# Shaping a minibinder against an Actinospica MGMT family protein

A surface that mixes nonpolar side chains with charged ones poses an awkward problem: a binder has to cover the greasy parts without stripping water from charges it cannot pair. Such a surface, a helix and the loop after it, lies on this target, an MGMT family protein from Actinospica.

Target sequence: MTGSTSRPHVAPYVERVLALVRRIPPAKVMTYGDIAEFLEQGTARQVGAAMSGYGSTVPWWRVVNASGRLPENLRGEAAAHYLAEGTPFDLVGERVRLPRCRWDGSA

The starting minibinder had 86 residues and could not be placed on the target with confidence.

Starting sequence: NDDDEDEYFFEKIIDKIIRSAVISKYDFKTDDDAEDEELEAEVDKFMKLFRKELKAAYKKAKKKKKSKIKIILILIKLVKKFIKKL

The two are predicted to dock like this:
Amino acid sequence: MTGSTSRPHVAPYVERVLALVRRIPPAKVMTYGDIAEFLEQGTARQVGAAMSGYGSTVPWWRVVNASGRLPENLRGEAAAHYLAEGTPFDLVGERVRLPRCRWDGSA
Amino acid sequence: NDDDEDEYFFEKIIDKIIRSAVISKYDFKTDDDAEDEELEAEVDKFMKLFRKELKAAYKKAKKKKKSKIKIILILIKLVKKFIKKL
Repeated sequence: MTGSTSRPHVAPYVERVLALVRRIPPAKVMTYGDIAEFLEQGTARQVGAAMSGYGSTVPWWRVVNASGRLPENLRGEAAAHYLAEGTPFDLVGERVRLPRCRWDGSA
Repeated sequence: NDDDEDEYFFEKIIDKIIRSAVISKYDFKTDDDAEDEELEAEVDKFMKLFRKELKAAYKKAKKKKKSKIKIILILIKLVKKFIKKL
């Protein structure tokens, strides 16, 4: 079986991560582990690497760690997105309130 | 009315930002009805102290044609700065 060679330089796994992230609704988030579990592939760390390398074109603020946080340098911009979308978040603690906005992959 | 929509957007966004900052600073429980009056009093106190400066920053950003997201970011930075003064 031969693979396609016409795609850009993005691995099929990374494409699956990004496609899922595009589906996360406004005001909802997933953790890196949630994404790995939903795809039944990869680890939270591998999802994080995919987001770090290729996440700029997707709603990246909707993907957080288990504490509901992003890397420190992204938190200010993320907070503006959360306010615009109505995502529950702790402005001073710089994290989303995961129990109130965690998306389970359903429509 | 464009002016009415503009004022509504500012008031809505500022209320959300200030409320989030006050809740976090004073550790209010978001589901405790007994704290609602205390929360509203603290939000009103913050608003009385800083509304004029927040409105000025909003108007400046609008004049510069900043996007809604960038306007929100500017206001968040100011609220974080002001909450430390309390």

All structures and changes in binding described here were predicted by computation, and none was measured. Each design was built on the best one so far, the incumbent, and compared with it.

## The binder's first and third helices

The first design changed Ile17 to Trp, Ser20 to Met and Thr30 to Glu, all in the binder's first helix, and was predicted to weaken binding. Neither version had a reliable placement, so contacts could not explain the result. The starting sequence remained the incumbent.

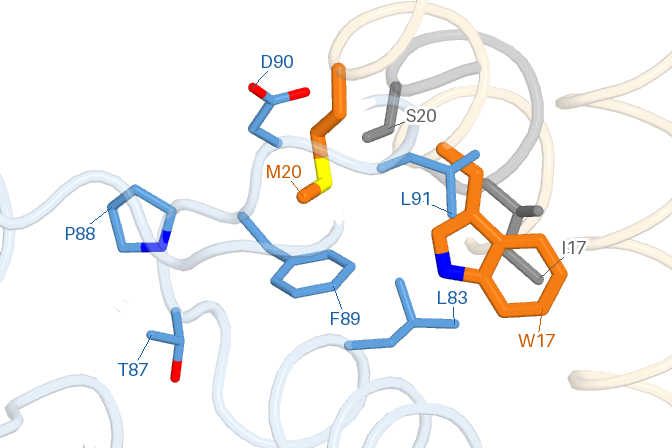
Ser20 to Met and Ile17 to Trp, with old side chains in gray, new ones in orange, and target residues including Leu83, Phe89 and Leu91 in blue. The close-ups each come from a single predicted structure, whose polar contacts are dashed; only those that persist from model to model count as bonds in the text.

Changing Phe28 to His, Ile72 to Met and Leu73 to Tyr was predicted to strengthen binding, and all three were kept. A defined complex emerged: on the binder's third helix, Met72 lay against target Ala80, Leu83 and Ala84, and Tyr73 against target Gly76 and Glu77. His28, in the first helix, had no consistent partner. Covering the target helix plausibly helped, although no substitution was tested alone.

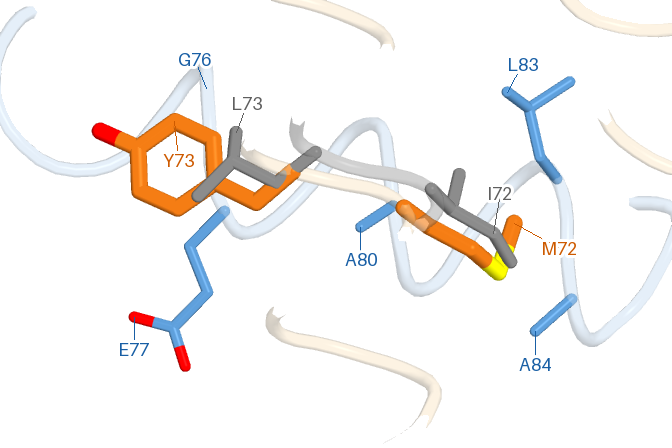
Ile72 to Met and Leu73 to Tyr, with target Gly76, Glu77, Ala80, Leu83 and Ala84.

Asp27 to Glu, in the first helix, strengthened predicted binding and was carried forward. The aspartate had made no lasting contact, whereas the glutamate formed a salt bridge with target Arg97. The extra methylene probably positioned the charge better, enough to outweigh its approach to the similarly charged target Asp90.

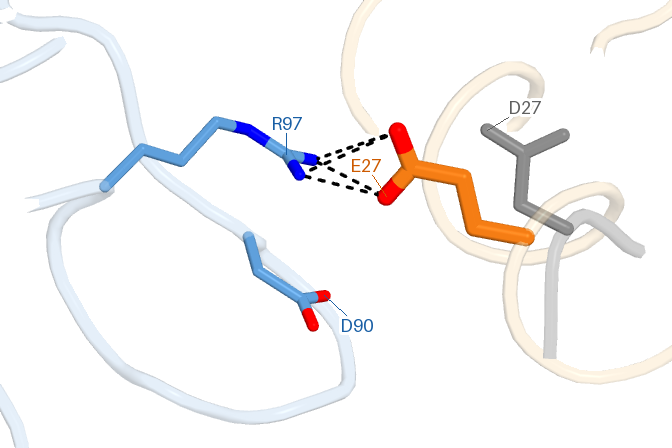
Asp27 to Glu, with target Asp90 and Arg97.

Lys29 to Asp together with Tyr73 to Ala was predicted to strengthen binding greatly, giving a new incumbent. Binder position 29 stayed out of contact, and Ala73 only grazed the target helix where the ring had rested. Binder Lys70 gained a salt bridge to target Glu77 and binder Lys80 met target Glu94, while Met72 lost target Ala84. Removing the ring may have let the helices settle together, though the charge reversal could also have contributed.

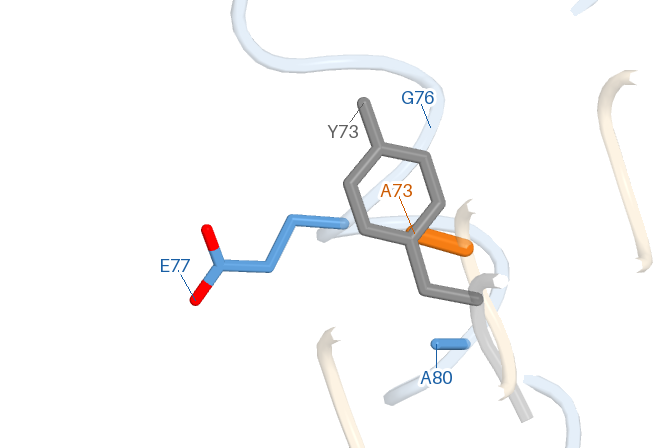
Tyr73 to Ala, with target Gly76, Glu77 and Ala80.

## The binder's C-terminus

Leu86 to Val left predicted binding essentially unchanged and was not kept. Neither side chain engaged the target from this terminal position, so the difference in shape presumably mattered little.

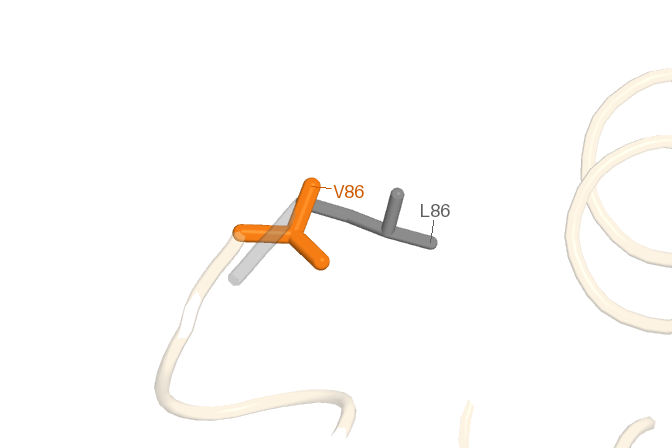
Leu86 to Val, with no target residue near enough to draw.

## Around the target's Glu94 and Arg97

The combination of Ser20 to Ala, Ile76 to Val and Lys80 to Leu made little difference to predicted binding, and the incumbent stood. Ala20 rested on target Leu91, which the serine had only brushed. Val76 kept target Ala79 but gave up Ala80 and Leu83, and Leu80 stayed against target Leu91 and Glu94 without the salt bridge. New contacts, including binder Ala73 with target Glu77 and binder Lys77 with target Gly76, may have offset the losses.

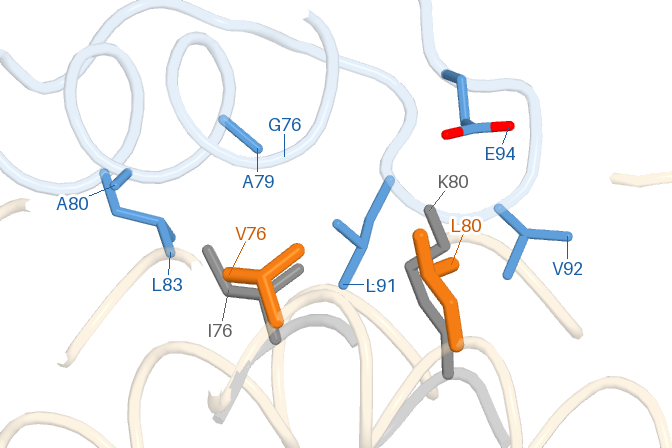
Ile76 to Val and Lys80 to Leu, with target residues including Ala79, Leu83, Leu91 and Glu94.

Glu27 to Trp was predicted to weaken binding and was dropped. The salt bridge to target Arg97 disappeared, and the indole found nothing to settle against. As a lone substitution, it suggested that this position contributed through charge, which bulk could not replace.

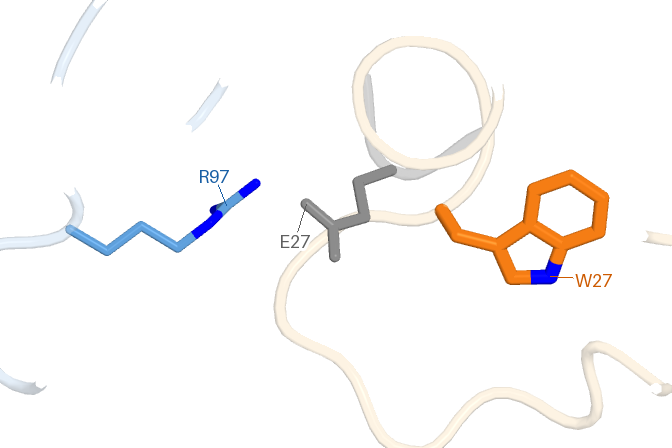
Glu27 to Trp, with target Arg97.

With Asp4 to Ala, Met72 to Arg and Lys80 to Leu, predicted binding weakened sharply, and the design was discarded. Binder position 4 had no steady contact in either form. Arg72 retained target Ala80 but lost Leu83, while Leu80 added target Val92 and forfeited the salt bridge to Glu94. The same leucine had been tolerated in another combination, so suspicion fell on the arginine's charge beside a nonpolar patch, without proof.

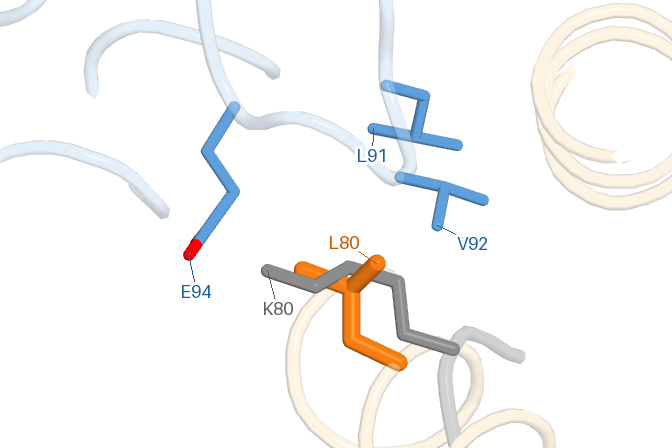
Lys80 to Leu, with target Leu91, Val92 and Glu94.

A design carrying Ala34 to Ile, Met72 to Ala and Lys80 to Arg was predicted to strengthen binding and became the incumbent. Ile34, in a binder loop, stayed clear of the target, and Ala72 merely brushed target Ala80. Arg80 preserved the salt bridge to target Glu94 and added hydrogen bonds to the backbone of target Leu91 and Val92, as a guanidinium group with its several donors can. Binder Ala21 and Ser24 also closed onto target Leu91, and Ala73 onto target Gly76. The arginine offered an appealing explanation, but shrinking residue 72 could have helped too.

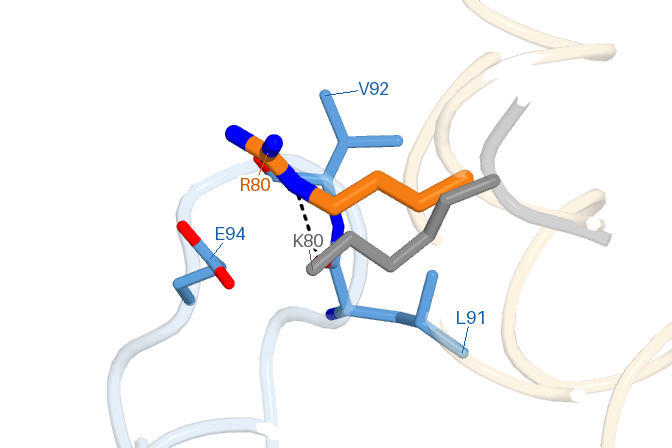
Lys80 to Arg, with target Leu91, Val92 and Glu94.

## The face of the target helix

Ile69 to Ala with Ile76 to Tyr, both in the third helix, was predicted to weaken binding severely, so both isoleucines stayed. Ile69 had covered target Glu77, Ala80 and His81, and alanine held none of them. Tyr76 reached target Gly76 and Phe89 and hydrogen-bonded to Glu94, but left target Ala80 and Leu83. The new contacts apparently could not repay the packing lost along the helix.

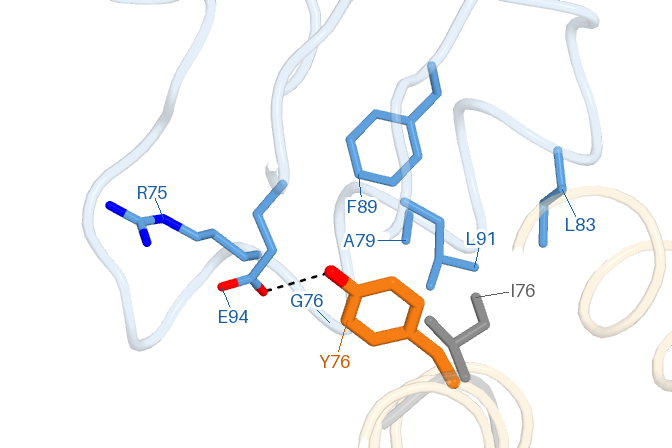
Ile76 to Tyr, with target residues including Ala79, Leu83, Phe89, Leu91 and Glu94.

## The target loop and its border with the helix

Predicted binding weakened greatly with Ala21 to Phe, Glu27 to Asp and Arg80 to Ile, and none was retained. Phe21 extended from target Leu91 to Val92, and Asp27 managed to pair with target Arg97 in this setting. Ile80, however, could make neither the arginine's hydrogen bonds nor its salt bridge, and binder Ile76 slipped off target Leu91. The missing polar bonds were a likely cause, though the added ring may have shared the blame.

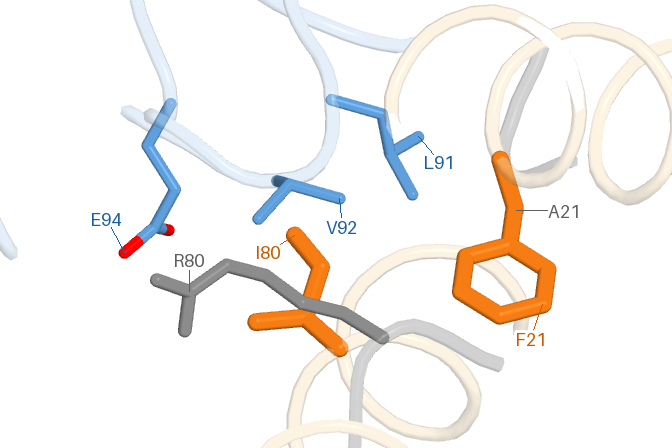
Arg80 to Ile and Ala21 to Phe, with target Leu91, Val92 and Glu94.

Ser20 to Lys was predicted to leave binding about level, and the serine remained. The longer chain lay along target Phe89 and Leu91, and binder Ile13 and Lys16 picked up target Leu83. In return, binder Ser24 lost its packing against target Leu91, and Ile76 against target Leu83. Contact seemed to have been redistributed without net benefit.

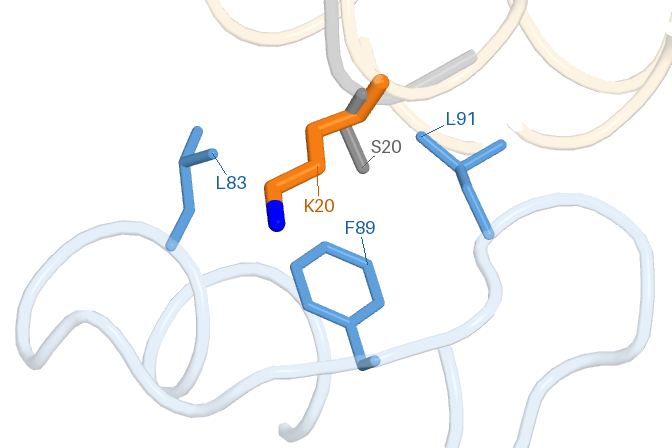
Ser20 to Lys, with target Leu83, Phe89 and Leu91.

Ser24 to His and Lys25 to Leu, neighbors in the first helix, together weakened predicted binding substantially and were rejected. Ser24 had hydrogen-bonded to target Asp90 and to the backbone of Leu91 and Val92; histidine kept only the first of those bonds. Leu25 lost the lysine's faint touch on target Val92. Binder His28 also parted from target Asp90, and Ala21 from target Leu91, as though the larger residue 24 had pushed the loop away.

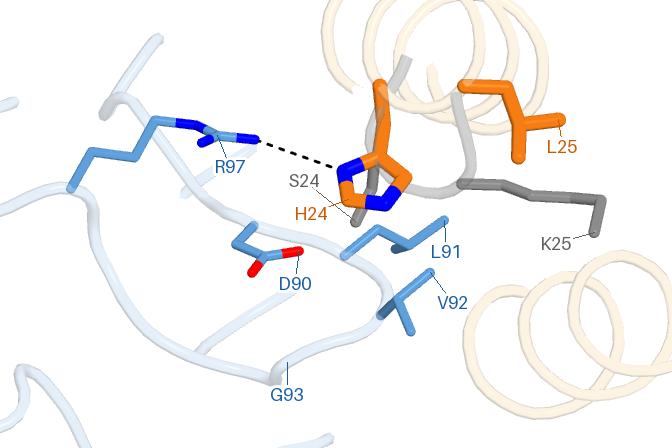
Ser24 to His and Lys25 to Leu, with target Asp90, Leu91, Val92, Gly93 and Arg97.

Changing His28 to Gln, Ala72 to Lys and Arg80 to Leu was predicted to weaken binding, leaving the incumbent in place. His28 had by now been hydrogen-bonding to target Asp90 and resting against Val92, whereas glutamine only skimmed the valine. Lys72 leaned on target Ala80, and Leu80 kept the arginine's packing partners without its polar bonds. Two polar attachments to the loop vanished at once, so their costs could not be separated.

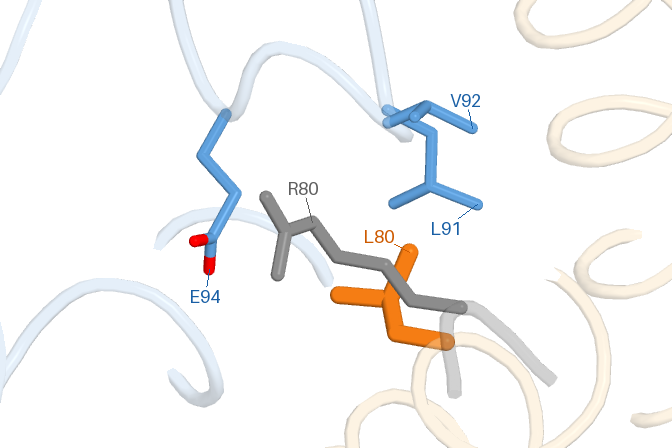
Arg80 to Leu, with target Leu91, Val92 and Glu94.

Ile17 to Val, Glu35 to Ser and Arg80 to Lys were also predicted to weaken binding and were set aside. Val17 settled against target Leu83, and binder loop position 35 remained out of contact. Lys80 held the salt bridge to target Glu94 but lacked the backbone hydrogen bonds, and binder Ala21 and Ser24 lost their packing against target Leu91 as Ser20 gained it. This hinted that arginine supplied more than positive charge.

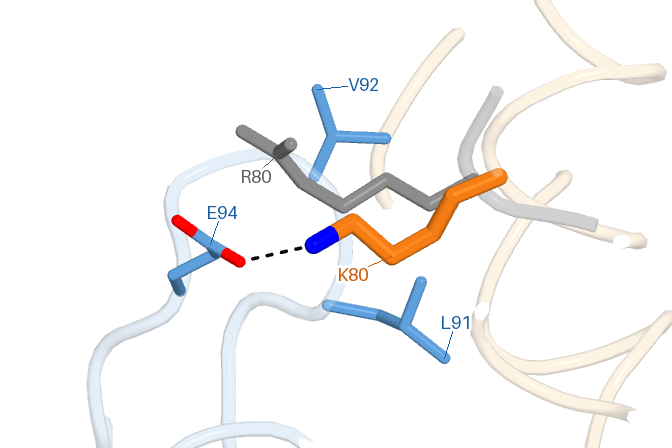
Arg80 to Lys, with target Leu91, Val92 and Glu94.

For Ile17 to Phe with Ser24 to Phe, the prediction was much weaker binding, and the incumbent held. The binder could no longer be placed reliably, leaving no new contacts to interpret. Ile17 had only skirted target Leu83 and Leu91, while Ser24 had been bonded to the loop. Losing that hydroxyl or crowding from either ring could have been responsible.

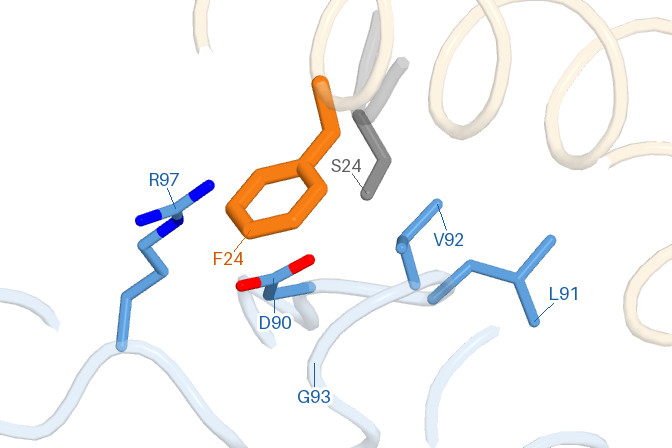
Ser24 to Phe, with target Asp90, Leu91, Val92, Gly93 and Arg97.

Ile76 to Phe, Arg80 to Lys and Lys84 to Ile, all in the third helix, were predicted to weaken binding greatly and were not adopted. Phe76 touched the same target residues as the isoleucine, Lys80 again lacked the backbone hydrogen bonds, and Ile84 lost a glancing contact with target Val92. The contacts did not fully explain so large a drop, although a flat ring may have fitted less well than a branched chain.

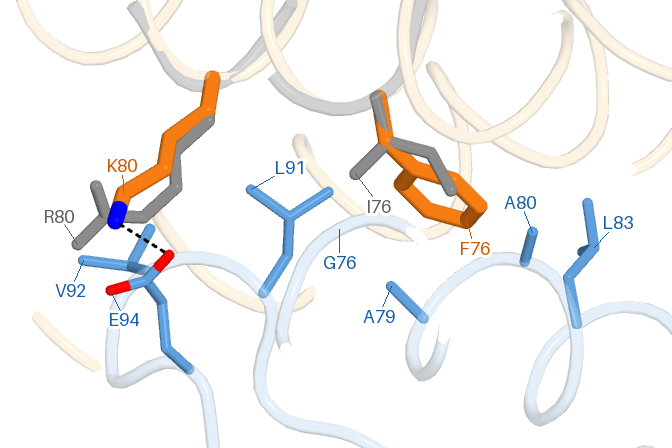
Ile76 to Phe and Arg80 to Lys, with target residues including Ala79, Ala80, Leu83, Leu91 and Glu94.

Ser24 to Gly, on its own, was predicted to weaken binding, so the serine stayed. Glycine made only fleeting contact with target Asp90 and Val92, and the serine's hydrogen bonds were gone. Binder Ala21 and His28 also lost packing against the loop. Small size alone was evidently not enough here, probably because the hydroxyl mattered, though glycine can also loosen a helix.

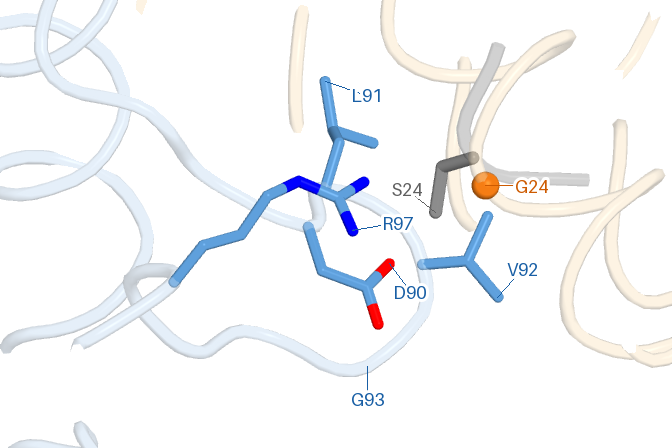
Ser24 to Gly, with target Asp90, Leu91, Val92, Gly93 and Arg97.

## The interface as a whole

The best design overall was the one that introduced Ile34, Ala72 and Arg80, and it also inherited Glu27, His28, Asp29 and Ala73. It had a confidently modelled interface and was predicted to bind far more strongly than the start.

Final sequence: NDDDEDEYFFEKIIDKIIRSAVISKYEHDTDDDIEDEELEAEVDKFMKLFRKELKAAYKKAKKKKKSKIKIAAILIKLVRKFIKKL

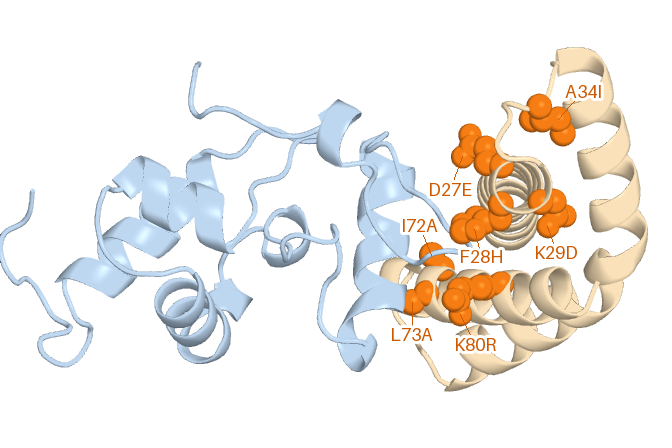
The final complex, with the target in pale blue, the binder in pale orange and the side chains that differ from the start as orange spheres.

Along the target helix, the predictions favored branched aliphatic side chains: binder Ile69 over target Glu77, Ala80 and His81, and binder Ile76 over target Ala79, Ala80 and Leu83, extending to Leu91. Alanine sufficed at binder positions 72 and 73, with Lys70 paired to target Glu77 and Lys77 resting on target Gly76.

At the target loop, they favored well-placed polar groups beside the contact of binder Ala21 with target Leu91. These were a small hydroxyl at binder position 24 for target Asp90 and the loop backbone, glutamate at 27 for target Arg97, histidine at 28 for target Asp90, and arginine at 80 for both the backbone and target Glu94. Single substitutions supported the choices at 24 and 27, while the rest depended on combined changes and modelled contacts.

The predictions disfavored designs with rings at binder positions 24, 27 or 76, glycine at 24, a truncated residue 69, a positive charge at 72, or a replacement for Arg80. Above all, they favored covering this target's nonpolar patch with compact side chains while giving its charges and loop backbone polar partners.